The starting design is a nanobody (VHH) set against helices and a strand of a bacterial DUF5615 domain-containing protein.

Target sequence: MRLLVDMNLSPDWIPVLEAWGWEAIHWIDVGAPNAPDTELLAHARDKDRIVLTQDLDFAQLLFAARETGPSVVILRIADEFDSAVRLHVCEMIRLAAEDLTNGALLTISASRARLRKLPI

Starting nanobody: EVQLVESGGGLVQAGGSLRLSCAASGFTGTVLMNYWYRQAPGKQRVVVASIDADGDTTYSNSVKGRFTISRDNAKNTVYLQMNSLKPEDTAVYYCARIIRDEGIISTHWGQGTQVTVSS

Predicted complex (target, then binder):
């Protein structure tokens, strides 16, 4: 899996994701810090990356686009720096990996994740 | 409602054995993972062993070769056979299960069972 971490998540996520055997880049190393979400999605689509974000607006963008990608993981968590939270997030991503490779929206909360196949 | 109930904990001498059980009830959907975690006093909860839907197992380095995770699908129960126990194995042991039911993936925890290994 190849991920693109949005500006609303710490670059500390990169080594966390890499420890799970995934390639990850942070948007701060890709484009303008204030780039619109549509630019981030277009980059993710062009480079075949899964977006990791806390921004719920990505769900509306995916709905409006009616496309089969890119896949997006939205985190609805209390503390992105908590190691138990990071473990939970990575476990949910791993268990949804086949769906995320085929085009999905995954929303992860404290004890569960909701998966919707794209297009939505 | 999904319930996980651990049993089989207790006090044991170093070098001894215990078998933990995790009985599950009230769930629907597909079981993706079963875990045993442990939490020693003042420490973070850590994974000890796992078994996936295909029966593939993993173990932490500290228990590899001494502990065995297994399951009995007919009884809806997951086991942890713990051999050659050491004082550092003293912890509360938790089972956890990850299930997928339609579009929802959820984690469920037991209440834990105390294992105490005396020297």
């Amino acid at each position: 899996m190849r991920l693109l971490v949005d500006m609303n998540l710490s670059p500390d996520w990169i080594p966390v994701l890499e420890a799970w055997g995934w390639e990850a880049i942070h948007w701060i190393d890709v484009g303008a810090p204030n780039a619109p979400d549509t630019e981030l999605l277009a980059h993710a689509r062009d480079k075949d990356r899964i977006v990791l974000t806390q921004d719920l607006d990505f769900a509306q963008l995916l709905f409006a686009a009616r496309e089969t990608g890119p896949s997006v993981v939205i985190l609805r968590i209390a503390d992105e720096f908590d190691s138990a939270v990071r473990l939970h997030v990575c476990e949910m991503i791993r268990l949804a990996a086949e769906d995320l490779t085929n085009g999905a929206l995954l929303t992860i909360s404290a004890s569960r994740a909701r998966l919707r196949k794209l297009p939505i | 409602e999904v319930q996980l109930v651990e049993s089989g904990g207790g006090l044991v001498q170093a070098g001894g054995s215990l078998r933990l059980s995790c009985a599950a009830s009230g769930f629907t959907g597909t079981v993706l993972m079963n875990y045993w975690y442990r939490q020693a006093p003042g420490k973070q909860r850590v994974v000890v062993a796992s078994i996936d839907a295909d029966g593939d197992t993993t173990y932490s380095n500290s228990v590899k070769g001494r502990f065995t995770i297994s399951r009995d699908n007919a009884k809806n129960t997951v086991y942890l056979q713990m051999n050659s126990l050491k004082p550092e194995d003293t912890a509360v042991y938790y089972c956890a299960r990850i299930i997928r039911d339609e579009g929802i993936i959820s984690t469920h925890w037991g209440q834990g069972t105390q294992v105490t290994v005396s020297s």

Every structure here, and every gain, loss or tie, is a computed estimate rather than a measurement. Residues are numbered sequentially along each chain, not by an antibody scheme.

CDR3 supplies most of the interface. Its G103, I105 and T107 form backbone hydrogen bonds with the backbone of target L115, A113 and S111, respectively, much as neighboring strands pair in a sheet. Binder I104 lies against target R112 and R114, and binder I105 against target M92. Along the target helix, binder I98 covers E91, M92 and L95, while binder R100 forms a salt bridge with D99. From CDR1, L32 rests on target L95, and Y35 both touches and hydrogen-bonds to target E91.

Mutations are always in the binder. Each variant is built from, and compared with, the incumbent, meaning the best design so far.

## Variant 1: I99T/T107L

The CDR3 pair I99T/T107L is predicted to make the nanobody bind far worse. Beforehand, I99 has no stable contact with the target, and T107 bonds through its backbone to target S111. The variant cannot be placed reliably, so there are no new contacts to interpret, and neither mutation can be blamed alone.

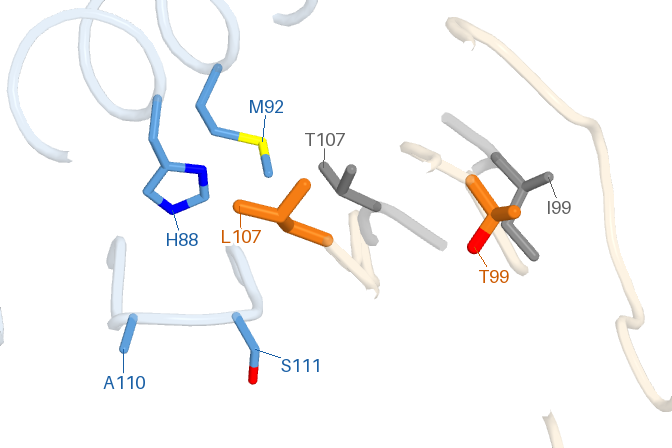
Close-up of I99T/T107L near target H88, M92, A110 and S111, with old side chains gray, new ones orange and target residues blue. Throughout, dashed lines are the polar contacts of just the one model drawn; the text goes by what most predictions agree on, which may be fewer bonds.

## Variant 2: I98Y

Once I98Y is in the sequence, affinity is expected to be higher. Tyrosine keeps the isoleucine's contacts with target E91, M92 and L95 and adds a hydrogen bond to target H88. Elsewhere, framework Q44 gains a hydrogen bond to target S83, and binder I105 reaches target L95. The likely advantage is a ring that covers the helix while carrying a polar tip. This variant becomes the incumbent.

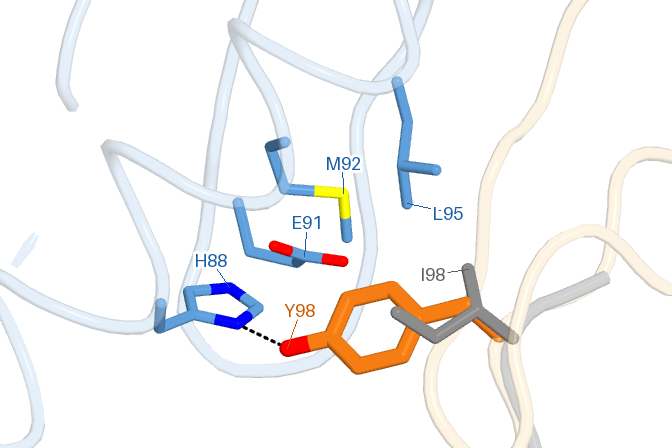
I98Y beside target H88, E91, M92 and L95.

## Variant 3: S106F

With S106F, the modelled affinity for the target falls. In CDR3, S106 only grazes target S111 and R112. Phenylalanine settles against R112, while binder Y98 gains packing with target H88 and binder T107 with target S111. These added contacts do not explain the loss, a reminder that more contact need not mean a better design.

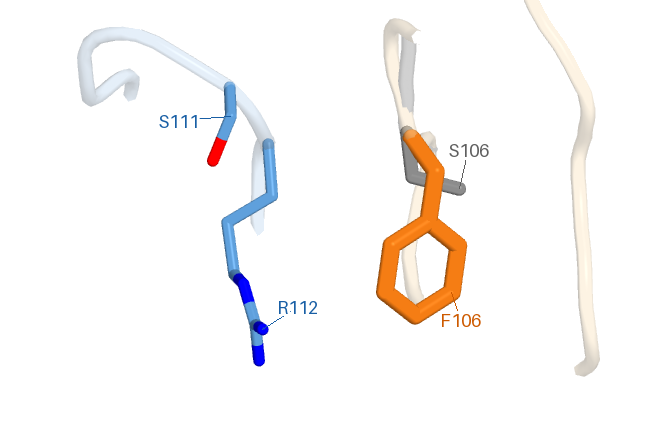
S106F beside target S111 and R112.

## Variant 4: S106I

In terms of predicted binding, S106I is a step backward from the incumbent. Like serine, isoleucine merely brushes target S111 and R112, and binder Y98 and T107 gain the same packing as in the previous variant. Again the contacts offer no clear cause, and the incumbent stands.

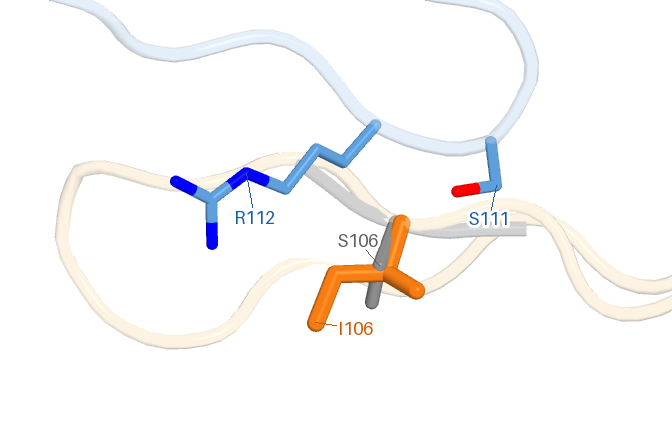
S106I with target S111 and R112.

## Variant 5: T58D/Y98I

T58D/Y98I makes the nanobody a poorer binder in the prediction. Position 58, in CDR2, has no lasting target contact as either residue. Returning to I98 removes the hydrogen bond to target H88, and packing is lost between binder Y35 and target E91 and between binder I105 and target L95. Given variant 2, the reversion is the probable cause, although an effect of T58D cannot be excluded.

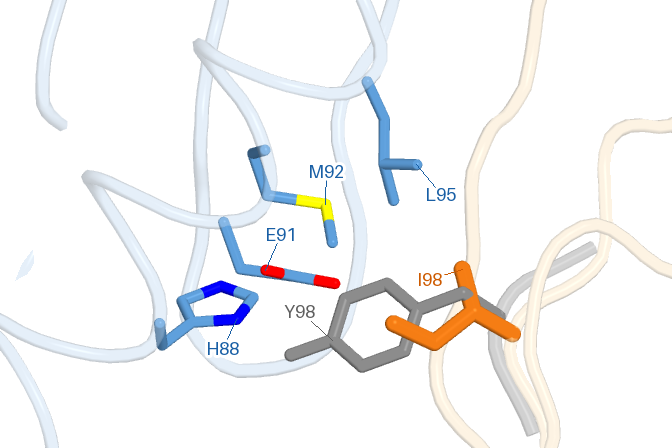
Y98I against target H88, E91, M92 and L95.

## Variant 6: Y98K

Once Y98K is introduced, computed affinity is far lower, and no dependable binding arrangement emerges. Lysine might seem a natural partner for target E91, but Y98 also covers target M92 and L95 and bonds to H88. A flexible, charged chain is probably a poor substitute on this partly hydrophobic surface.

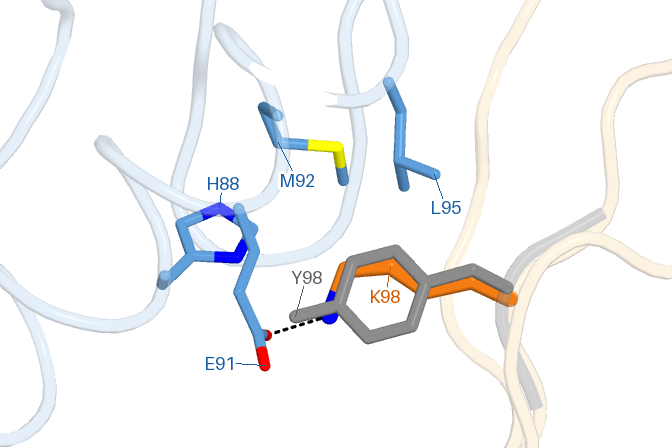
Y98K near target H88, E91, M92 and L95.

## Variant 7: Y35N

With Y35N in CDR1, predicted affinity drops. Asparagine still hydrogen-bonds to target E91 but no longer lies against it. New packing of binder M33 with target L95, and of binder Q44 with target S83, does not compensate. This suggests that the tyrosine's ring contributes along with its hydrogen bond.

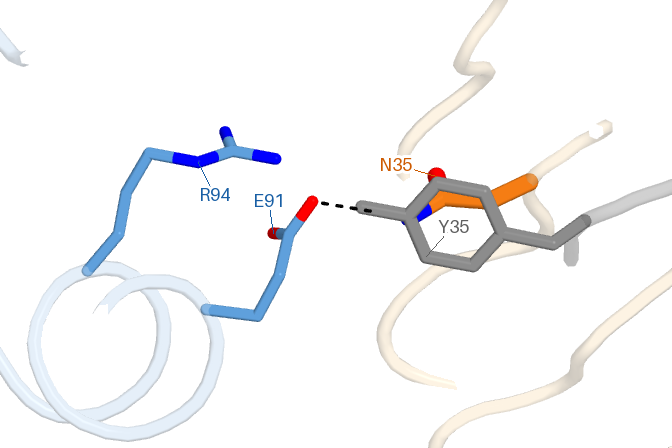
Y35N beside target E91 and R94.

## Variant 8: I105E

For modelled binding, I105E is a large step backward. In the incumbent, I105 nestles against target M92 and L95 while its backbone pairs with target A113. The variant has no trustworthy placement. Burying a carboxylate among nonpolar side chains is costly, which plausibly accounts for the result.

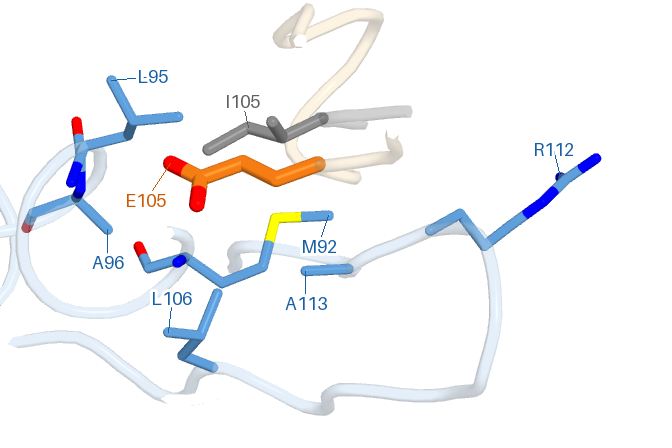
I105E, laid onto the earlier design's pose, near target M92, L95, A96 and A113.

## Variant 9: R100L

R100L is predicted to make the nanobody bind much more weakly. The salt bridge to target D99 disappears, leucine finds no steady partner, and binder I105 loses its contact with target L95. The charge pair appears to be an important anchor for CDR3.

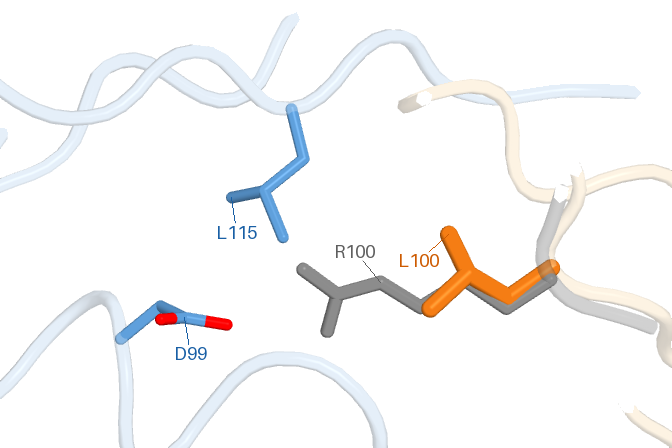
R100L near target D99 and L115.

## Variant 10: Y98T/I104Y

Once Y98T/I104Y is in place, expected affinity is lower. The small T98 retains only target L95, giving up H88, E91 and M92, whereas Y104 lies on target R112 and R114 as isoleucine does. Target L95 also gains binder M33 and loses binder I105. Reduced coverage at position 98 is the likelier cause, but the two mutations are not tested separately.

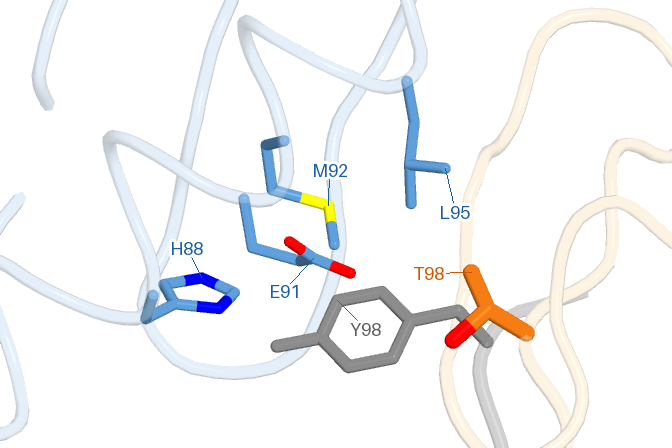
Y98T with target H88, E91, M92 and L95.

## Variant 11: I104P/I105L

With I104P/I105L, computed affinity falls sharply, and the nanobody's position becomes uncertain. The original isoleucines contact target R112 and R114 on one side and M92 and L95 on the other, within the segment that pairs with the target strand. Proline restricts the backbone and may distort that pairing, while leucine changes the side chain's shape. Either or both could be responsible.

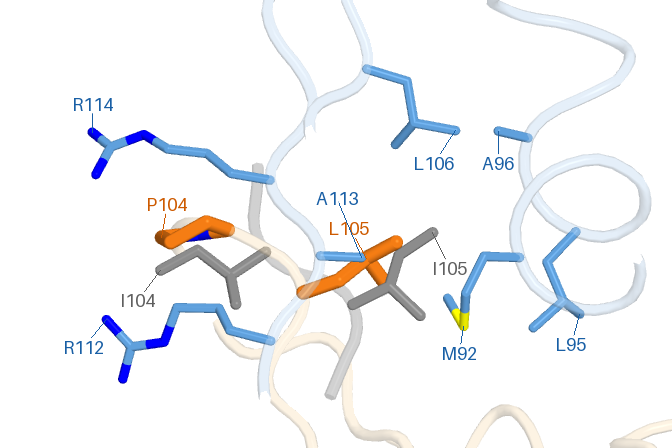
I104P/I105L among target M92, L95, R112, A113 and R114.

## Variant 12: I104V

In terms of predicted binding, I104V is neither a clear gain nor a clear loss. The shorter valine keeps target R112 but lets go of R114, so isoleucine's contact with R114 seems to be worth little. The incumbent retains I104.

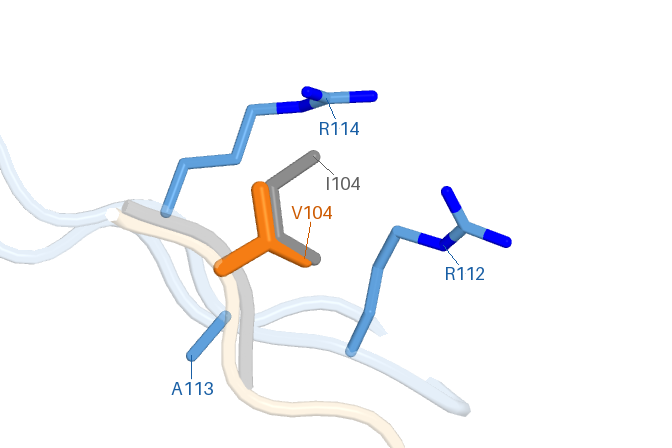
I104V beside target R112, A113 and R114.

## Variant 13: R100Y

R100Y makes the nanobody bind less well, according to the prediction. Tyrosine gives up the salt bridge to target D99 and makes no persistent contact in its place. Bulk and a hydroxyl apparently cannot stand in for arginine opposite this aspartate.

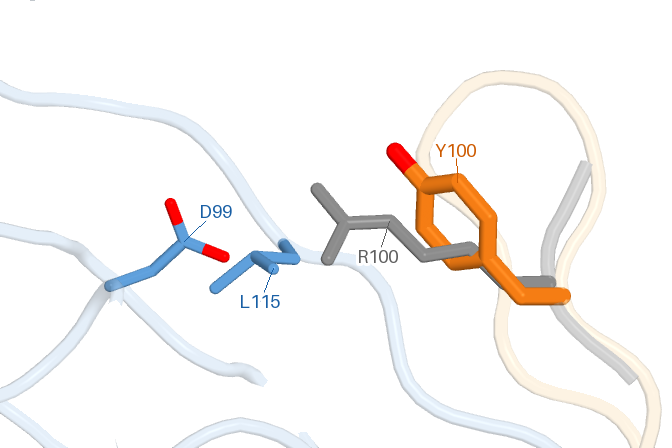
R100Y near target D99 and L115.

## Variant 14: R100K

Once R100K is in the sequence, modelled affinity is lower. Lysine preserves the salt bridge to target D99, so the contacts alone do not explain the difference. One possibility is that arginine's longer reach and flat guanidinium group engage the carboxylate better than an amine does.

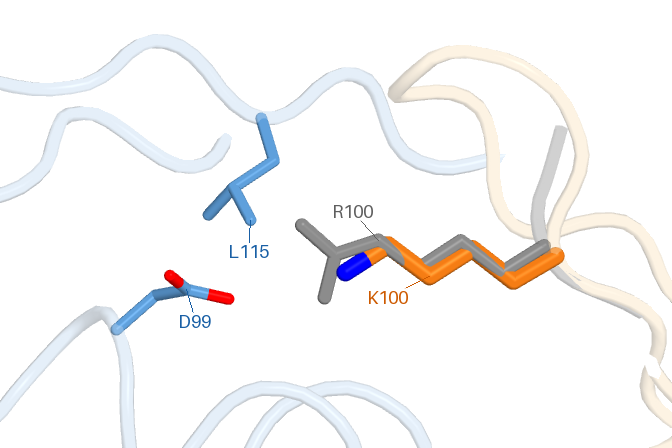
R100K with target D99 and L115.

## Variant 15: Y98Q/T107N

With Y98Q/T107N, predicted affinity drops steeply. In the incumbent, Y98 spans the target helix from H88 to L95 and T107 pairs with the backbone of target S111, but the variant yields no reliable complex. Loss of the aromatic ring would fit the other results at position 98, though T107N may contribute.

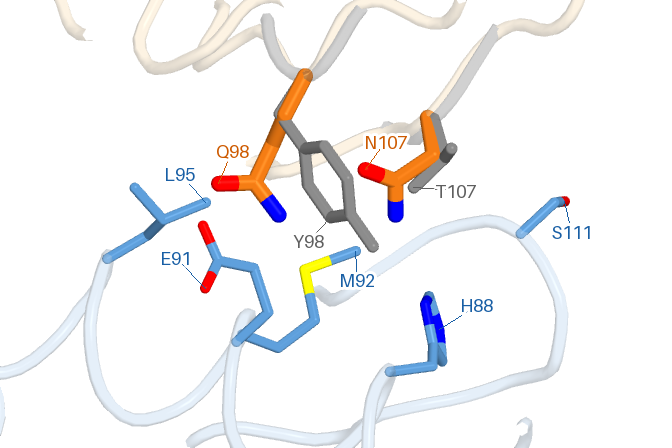
Y98Q/T107N, laid onto the earlier design's pose, near target H88, E91, M92, L95 and S111.

## Variant 16: Y98R

For computed binding, Y98R is a major setback relative to the incumbent. The model cannot settle where the variant sits, so nothing visibly replaces tyrosine's packing and its bond to target H88. Taken with Y98K, this suggests that positive charge suits the site poorly, despite the nearby target E91.

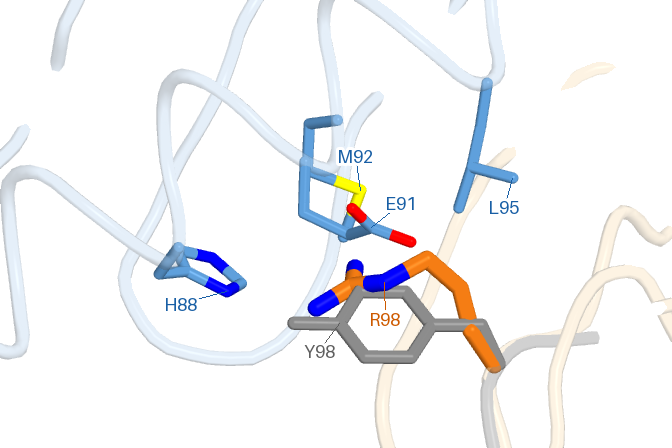
Y98R, laid onto the earlier design's pose, beside target H88, E91, M92 and L95.

## Variant 17: L32Y

L32Y is expected to make the nanobody bind far worse. This CDR1 leucine rests against target L95, and with tyrosine there is no convincing docked structure. The larger, more polar side chain may crowd that hydrophobic contact or disturb the loop itself.

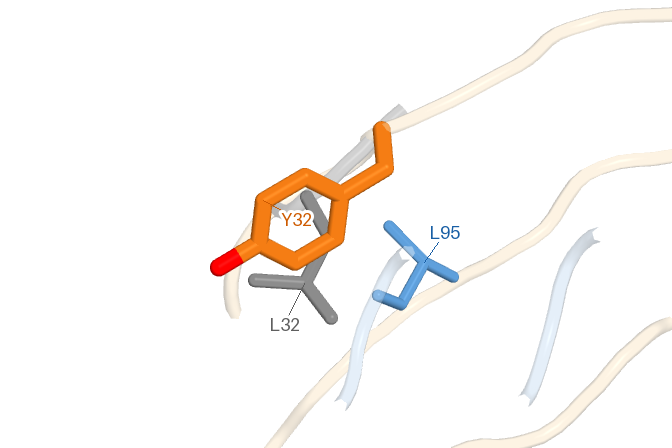
L32Y beside target L95.

## Variant 18: S106I/T107L

Once S106I/T107L is in the sequence, predicted affinity is higher. L107 keeps the backbone bond to target S111 and adds packing against target H88 and S111. I106 only skims target S111 and R112, as serine does, and now M92 too. Binder M33, Y35 and Y98 gain packing with target E91, L87 and H88, respectively. Both mutations join I98Y in the new incumbent.

Since S106I alone is unfavorable in variant 4, adding T107L makes the difference here, probably through its larger nonpolar surface. Whether it needs I106 is unknown. T107L also appears in the much poorer variant 1, alongside I99T and without Y98, so its presence does not guarantee a gain.

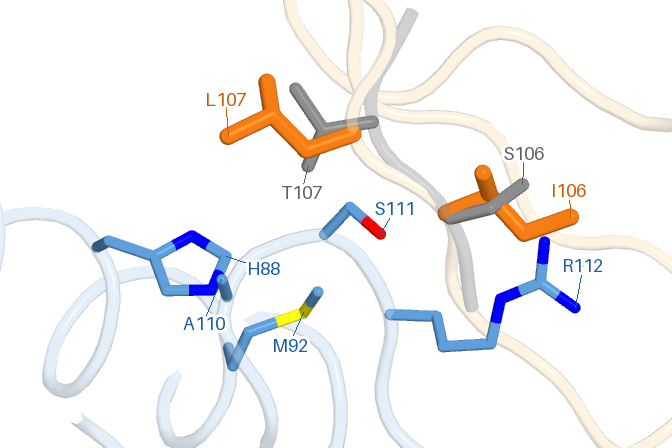
S106I/T107L near target H88, M92, A110, S111 and R112.

## Variant 19: I104F

With I104F, modelled affinity rises. In the current incumbent, I104 contacts only target R112, whereas phenylalanine lies against both R112 and R114. The contact of binder M33 with target E91 is lost. Because losing R114 costs little in variant 12, the benefit may come from the kind of contact, as aromatic rings interact well with arginine side chains. I104F is carried forward.

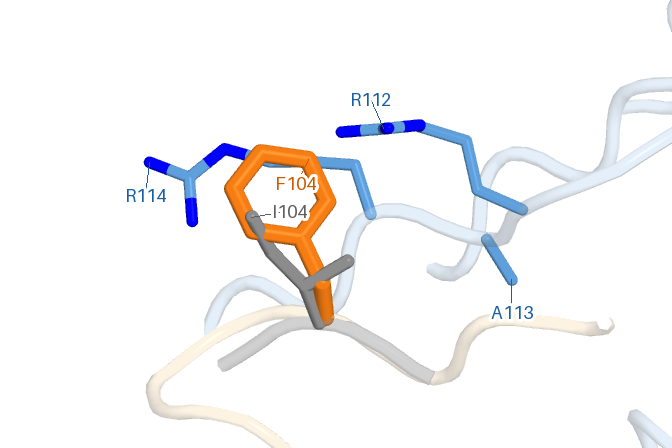
I104F beside target R112, A113 and R114.

## What the target asks of a binder

The best design overall carries I98Y/I104F/S106I/T107L. It is predicted to bind far better than the start, and its interface is modelled with confidence.

Final nanobody: EVQLVESGGGLVQAGGSLRLSCAASGFTGTVLMNYWYRQAPGKQRVVVASIDADGDTTYSNSVKGRFTISRDNAKNTVYLQMNSLKPEDTAVYYCARYIRDEGFIILHWGQGTQVTVSS

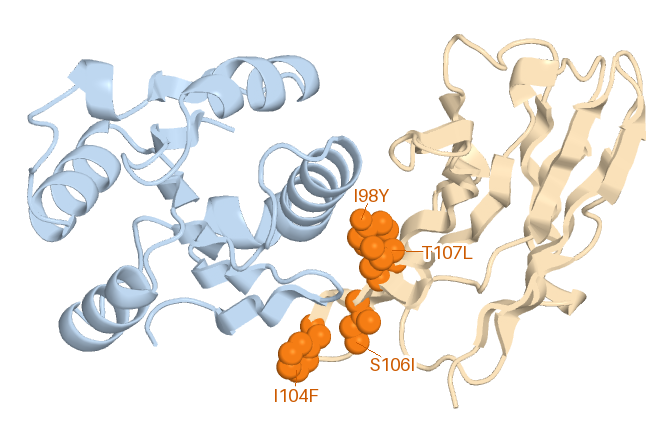
The whole final complex, with the target pale blue, the binder pale orange and the side chains that differ from the start as orange spheres.

On the target's helical surface, the predictions favor broad packing combined with well-placed hydrogen bonds. Tyrosine is the preferred residue of those tried at binder position 98, covering target H88, E91, M92 and L95 and bonding to H88. Binder Y35 plays a similar role at target E91, and L32 and M33 supply nonpolar contact with target L95. The framework extends this surface, with Y37 and V47 against target L87 and Q44 bonded to target S83. Opposite target D99, position 100 does best with arginine, even compared with lysine.

Along the target strand, they favor intact backbone pairing through binder positions 103, 105 and 107. The preferred side chains are phenylalanine at 104 against target R112 and R114, isoleucine at 105 against target M92, L95 and A96, and leucine at 107, in the company of I106, against target H88 and S111.

The predictions disfavor positive charge or smaller side chains at 98, glutamate at 105, loss of arginine at 100, asparagine at 35, tyrosine at 32, and a larger hydrophobic residue at 106 on its own. Proline at 104 and threonine at 99 also call for caution, although each is seen only alongside another mutation.